The starting design was a 92-residue minibinder directed at a DJ-1/PfpI family protein from Campylobacterales.

Target: MARVCVPLAKGFEEIEAVSLIDVMRRGGIDVVVAGVNEELVTGANGITLKADTDIKYVIADDLDMIVLPGGWDGTYALAENPTVQQLLKEMQAKEKIVGAICAAP

Starting binder: EDEFANLFDSAVYMQFGGYIIAIDSDKVYIKIGDEWKKASLDEAEKIIKERAEKLAKRKGDDDMAEKILQAFKIMINIANEIAEEAKKKKND

The two are predicted to dock like this:
């Protein structure tokens, strides 16, 4: 079973995040949605999602892949967050997969 | 500066081990070590499959490799759908 983390910060792009989560789960992928210090995360277009957990409880050993959803503000917020930065470093050090989507204009 | 880093109109970005893969529609670029080169989507999928198989072997879960490749293909499909919808709005 592949376990994939999709972290969400305020300003995330809803169409990318929801599509990733929904389609991956339909494909039998174990997706964990992690909020960045928020249980209820509001996207760039006003849709609020309830995260499964907080990013501070996510450890690289439990993951095979982490996928950053799009949204320029949300992606930059994730990249600047120290807890997210540390998780990404640990994923890379463990030679695990870090992915990102950035398709919204 | 890395001239391929200016692909952030790129729909999909993946990084693992010594690889960075950037995909913008039908343009695919792969960084191996310190060198970027142009590639095809088939080449990118092969590299991701090889990484996925390495991780699956390390975990002892052969089915995991297929799921990781599936996740990559899902990312590509989502990015292409969003890019196509953006083109429709631009043409209106």
């Amino acid at each position: 079973m592949a376990r994939v983390c999709v972290p969400l910060a305020k300003g995330f792009e809803e169409i990318e995040a929801v599509s990733l989560i929904d389609v991956m789960r339909r494909g039998g992928i174990d997706v964990v949605v992690a909020g960045v210090n928020e249980e209820l995360v509001t996207g760039a277009n006003g849709i609020t999602l309830k995260a499964d957990t907080d990013i501070k409880y996510v450890i690289a050993d439990d993951l095979d892949m982490i996928v950053l959803p799009g949204g320029w503000d949300g992606t930059y917020a994730l990249a600047e967050n120290p807890t997210v930065q540390q998780l990404l470093k640990e994923m890379q050090a463990k030679e695990k997969i870090v992915g990102a989507i950035c398709a919204a204009p | 500066e890395d001239e391929f880093a200016n692909l952030f109109d790129s729909a999909v970005y993946m990084q693992f081990g010594g690889y960075i893969i950037a995909i913008d529609s039908d343009k695919v670029y792969i960084k191996i070590g310190d060198e970027w080169k142009k590639a095809s989507l088939d080449e990118a999928e092969k590299i991701i499959k090889e990484r996925a198989e390495k991780l699956a072997k390390r975990k002892g879960d052969d089915d995991m490799a297929e799921k990781i490749l599936q996740a990559f293909k899902i990312m590509i499909n989502i990015a292409n759908e969003i890019a196509e919808e953006a083109k429709k709005k631009k043409n209106d």

The binder's first strand paired with the target's backbone, A11, Y13 and Q15 hydrogen-bonding to target C102, A100 and V98. Its second helix lay against target residues 94–97, and its third presented A71, I74, M75 and I78 to a largely hydrophobic surface. All structures and binding outcomes described here were computed, not measured.

## Round 1

F8E+K67Y+Q70R+I74L changed a residue without steady contact and three facing target V23, M24, G27 and I29. The variant was predicted to bind far worse than the start. Y67 lost the hydrogen bond to target G27, and L74 touched target S19 instead of M24, probably loosening the third helix.

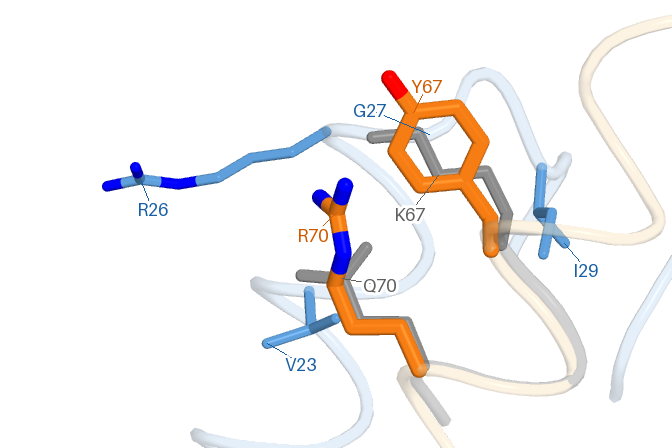
K67Y and Q70R near target V23, G27 and I29, with the old binder overlaid on the new pose (old side chains gray, new orange, target blue). The close-ups each come from a single predicted structure, whose polar contacts are dashed; a bond that most other predictions lack is treated as absent in the text.

## Round 2

S10D+A71E+I74Y+I82K replaced residues touching, respectively, target C102 (faintly), M24/M65, V23/M24 and I15/E16/A103. Modelled binding was far looser than for the start, and no reliable pose emerged. Burying a glutamate between two methionines was one plausible cause.

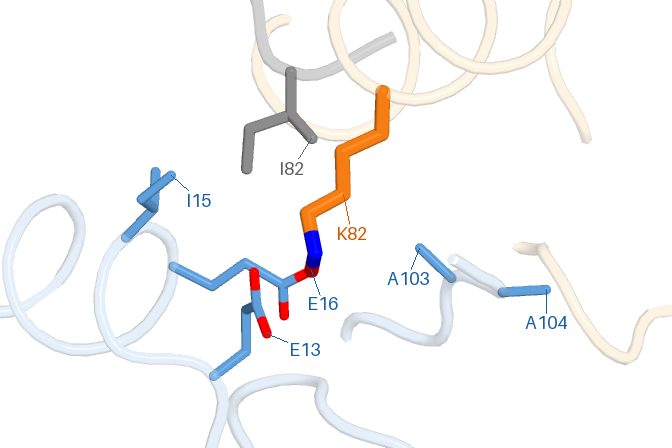
I82K beside target E13, I15, E16 and A103.

## Round 3

In D9Y+L55E+K67N+A71G, the old residues had grazed target C102 and contacted K96/I97, G27/I29 and M24/M65, respectively. Predicted binding was much weaker, with no dependable placement. Glutamate at 55 and helix-destabilizing glycine at 71 may both have removed nonpolar support.

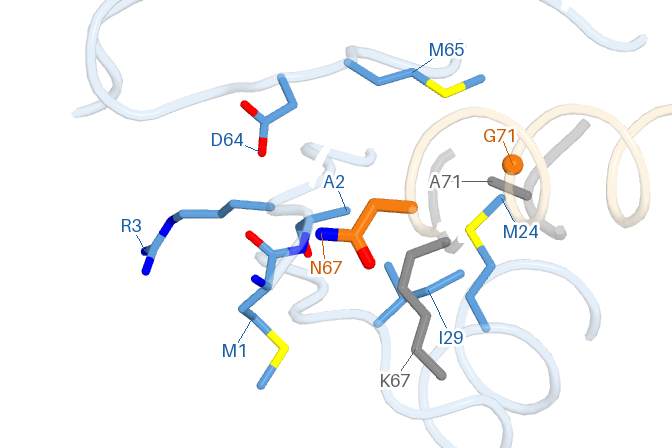
K67N and A71G, overlaid on the earlier pose, near target M24, I29 and M65.

## Round 4

L55N+M64F altered the leucine resting on target K96 and I97 and the methionine on target A2 and D64. The pair weakened computed binding. F64 kept both partners, whereas N55 only brushed target E95 and binder R51 left target I97. The polar replacement for leucine seemed the likelier cause.

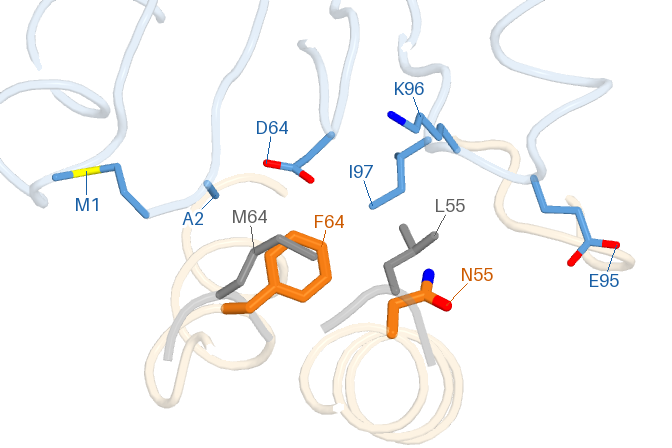
M64F and L55N with target A2, D64, K96 and I97.

## Round 5

A11G+L55I changed the same leucine and the alanine paired with target C102. Adding these edits was expected to make binding weaker. G11 retained its backbone bond, but I55 scarcely reached target I97, and binder K54 and R58 lost their bonds to target E95 and K94. Isoleucine's branching may have fitted poorly, or glycine loosened the strand.

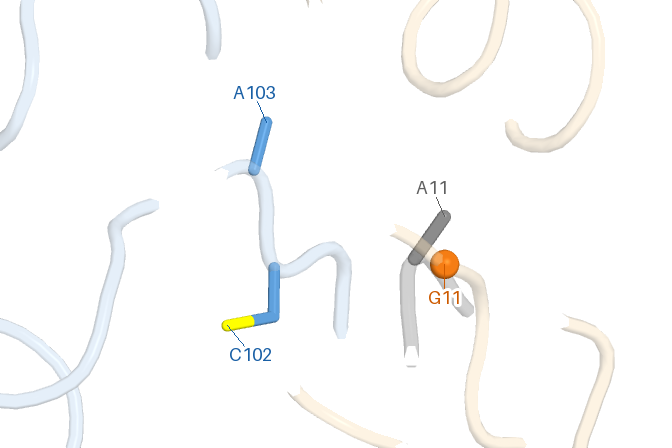
A11G beside target C102 and A103.

## Round 6

E1D+K67Q replaced a terminal residue without steady contact and the lysine that bonded to target G27 and lay on I29. The variant was predicted to bind better than the start and became the best design so far. Q67 hydrogen-bonded to the backbone of target A2 and G28 while keeping I29. Since D1 still had no stable partner, the gain probably came from glutamine's amide, which can both donate and accept hydrogen bonds.

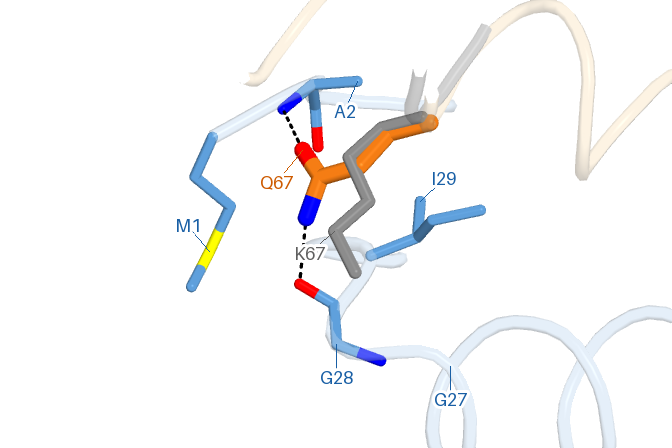
K67Q among target A2, G27, G28 and I29.

## Round 7

V12T+Q67M+A71T+I74V changed that glutamine and residues grazing target A100 or contacting M65 and V23/M24. Modelled binding was far looser than for the best design so far. M67 lost both backbone bonds and the shorter V74 lost target M24. These losses apparently outweighed new contacts from T12 to target I101 and T71 to target M24.

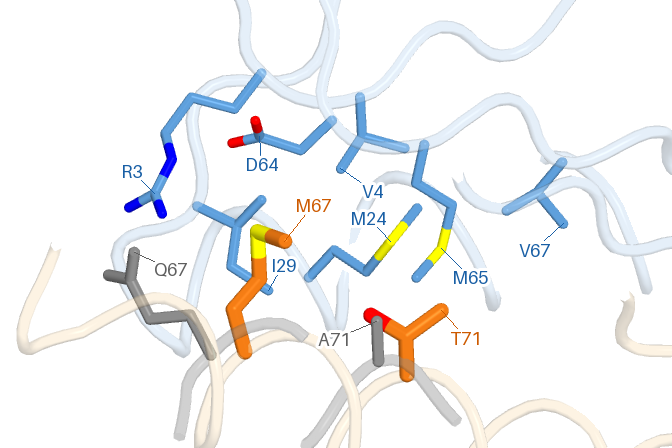
Q67M and A71T near target M24, I29 and M65.

## Round 8

Y13P+Q15E+D34A+Q70L replaced the strand residues paired with target A100 and V98, a noncontacting aspartate, and a glutamine skimming target G27. Predicted binding was weaker. The pose shifted: P13 and E15 lost contact, and binder Y19 and I21 paired with target V98 instead. Proline, lacking a backbone NH, probably disrupted the original pairing.

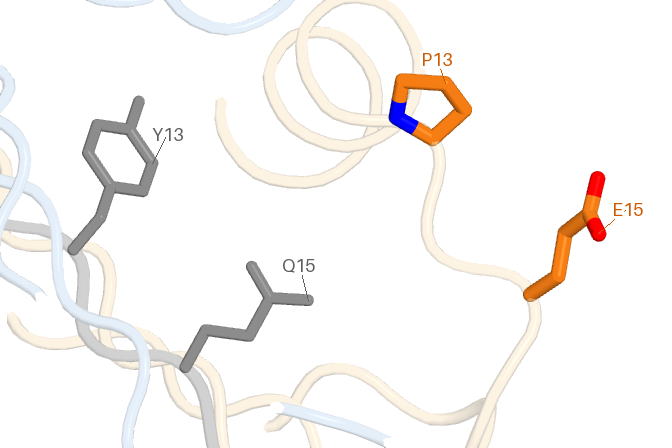
Y13P and Q15E, with the old binder overlaid on the new pose and no target residue near enough to draw.

## Round 9

Q15N+R58F+Q70N+I74P altered residues bonded to target Q92/V98 and K94, grazing G27, and resting on V23/M24. The set greatly weakened computed binding and left the pose uncertain. Proline may have distorted the third helix, and phenylalanine could not reproduce arginine's side-chain hydrogen bonding.

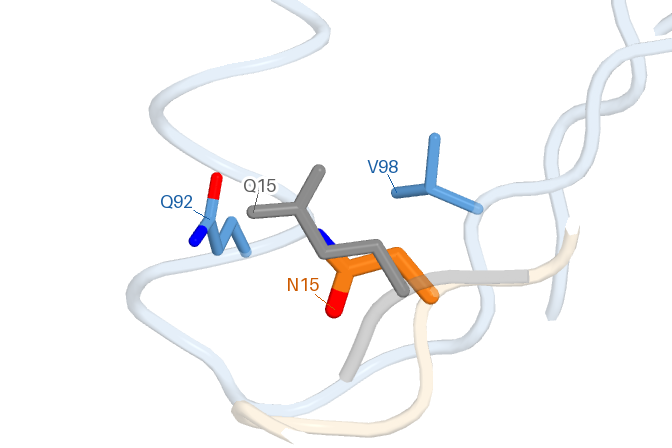
Q15N with target Q92 and V98.

## Round 10

In Y13I+F16W+K59H+Q67V, the old residues had contacted target A100/C102, I97, M1/D64 and A2/G28/I29, respectively. These edits were expected to make binding much weaker. I13 kept the strand pairing and W16 stayed on target I97, but H59 lost its salt bridge and hydrogen bond, and V67 barely reached target A2. Losing both polar anchors near the target's N-terminus was the likely cause.

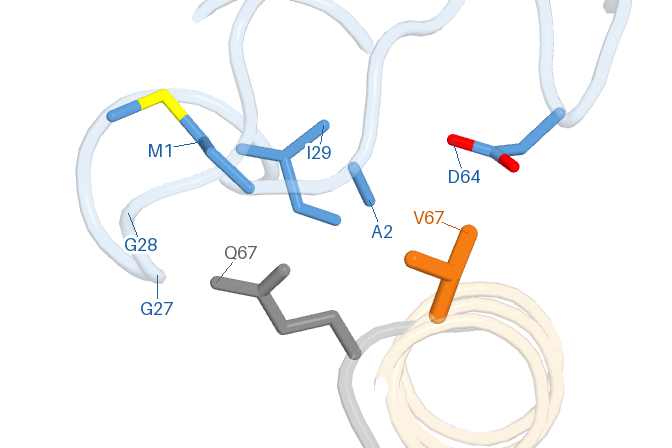
Q67V near target A2, G28 and I29.

## Round 11

E3F+G18P+K59R+I82E changed two residues without steady contacts, the lysine bonded to target M1 and D64, and the isoleucine on target I15, E16 and A103. The variant was predicted to bind better, and all four edits were carried forward. F3 settled on target L88, V98 and A100, while binder F4 gained target L68, L78 and A79. R59 preserved lysine's bonds and P18 made no contact. Hydrophobic burial of the first helix probably outweighed the like charges now adjacent: R59 by target R3, and E82 by target E13 and E16.

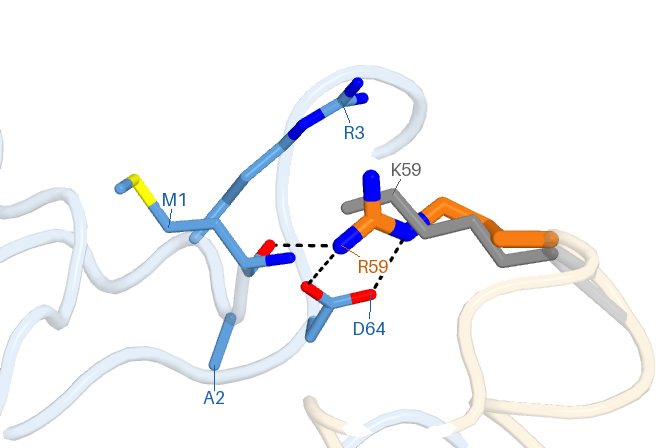
K59R with target M1, R3 and D64.

## Round 12

N6L+L55I replaced a noncontacting asparagine and the leucine on target I97. Modelled binding was looser than for the best design so far. L6 found no partner and I55 kept target I97, but binder F3, F4 and R51 lost target A100, L68 and I97, respectively. The edited residues' own contacts did not explain the decline.

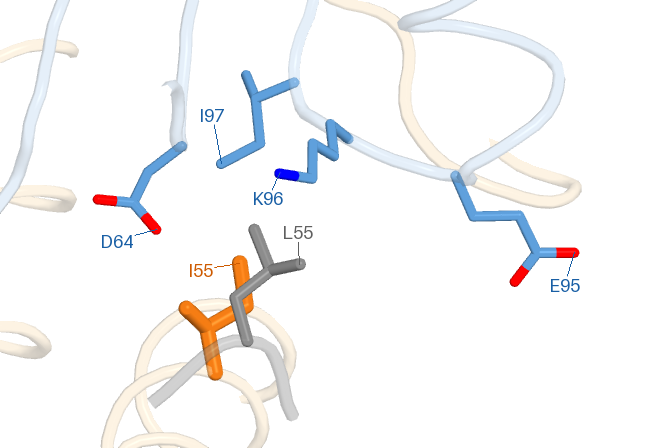
L55I beside target K96 and I97.

## Round 13

F8I+F16Y+M75V+I78Y changed residues lying on target W72, I97, V67/G99/A100/I101 and E16/S19/L20/I101, respectively. Predicted binding was much weaker. Although Y16 added contacts, I8 left target W72, V75 lost target G99 and A100, and Y78 lost target L20 and I101. Valine was probably too short and tyrosine too bulky for this hydrophobic center.

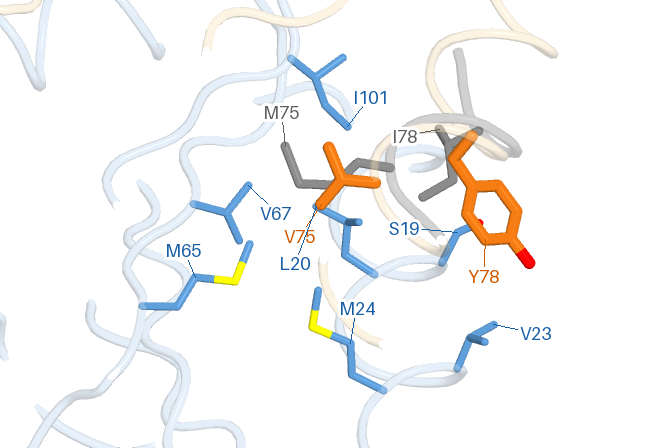
M75V and I78Y with target S19, L20, V23, V67 and I101.

## Round 14

I20R+D24V altered two second-strand residues, neither in steady contact with the target. The pair left computed binding about the same and was not retained. R20 merely brushed target Q92 and V24 had no partner, consistent with both lying outside the main interface.

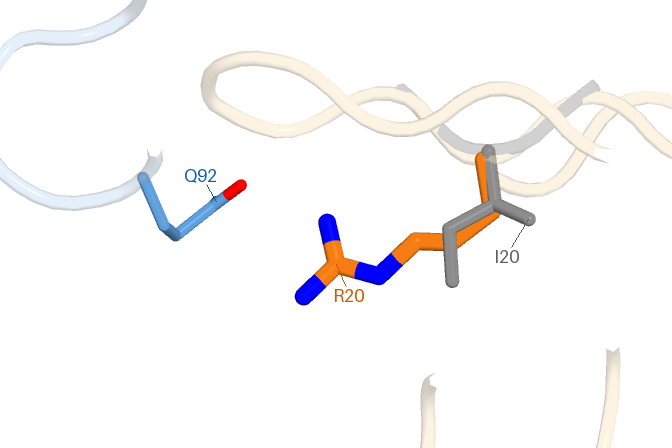
I20R near target Q92.

## Round 15

M14L+R59Q+Q70F+M75V replaced two lightly contacting residues, the arginine bonded to target M1 and D64, and the central methionine. These edits were expected to make binding far weaker. L14 gained packing on target I97 and G99, and F70 on target V23 and G27. However, Q59 kept only a hydrogen bond to target D64, and V75 again lost target G99 and A100. The missing charge and shorter reach probably dominated.

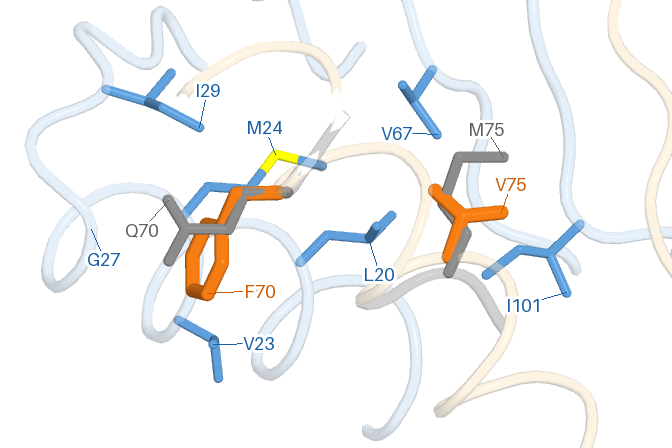
M75V and Q70F with target V23, G27, V67 and I101.

## Round 16

In L7H+F8W+L55D+A71V, the old residues had rested on target A100/C102, W72, I97 and M24/M65, respectively. The variant was predicted to bind worse than the best design so far. V71 kept both methionines, but H7 and W8 lost steady contact and D55 hardly touched target I97. Reduced packing by the first two helices was the likely reason.

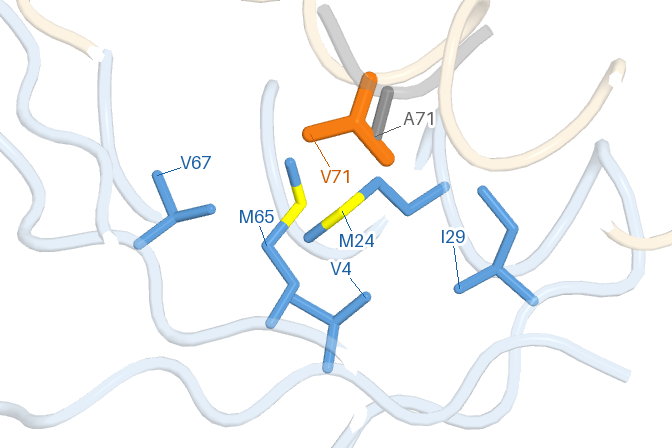
A71V near target M24 and M65.

## What the predictions favored

The best design overall came from round 11 and carried E1D+E3F+G18P+K59R+K67Q+I82E. It was predicted to bind far better than the start, with a confidently modelled interface.

Final binder: DDFFANLFDSAVYMQFGPYIIAIDSDKVYIKIGDEWKKASLDEAEKIIKERAEKLAKRRGDDDMAEQILQAFKIMINIANEEAEEAKKKKND

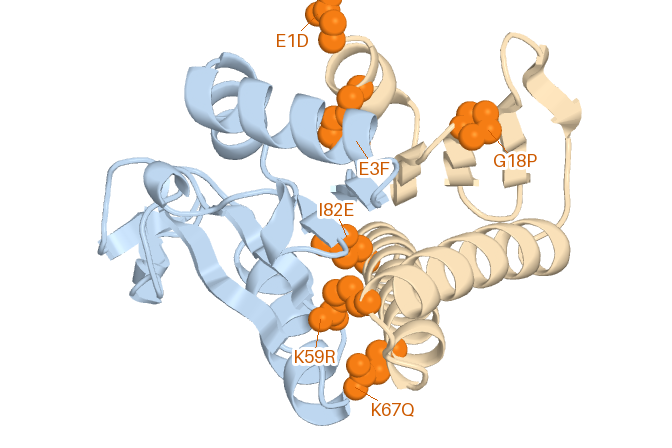
The final complex, with the target pale blue, the binder pale orange and side chains differing from the start as orange spheres.

Because edits always came in groups, single-position preferences remained inferences. The predictions favored a binder strand pairing through positions 11, 13 and 15 with target C102, A100 and V98, flanked by hydrophobic helices. On the first helix, F3, F4, L7 and F8 covered target L68, W72, L88 and A100. On the third, small A71, long M75 and branched I74 and I78 fitted around target L20, V23, M24, V67 and I101. At the edges, the models favored leucine at binder 55 against target I97, a long cationic side chain at 59 for target D64, glutamine at 67 for the target's backbone, and arginines at 51 and 58 for target E95 and K94. They argued against proline in the pairing strand or third helix, charged or polar residues at 55 and 71, and shortening the side chains at 74 and 75.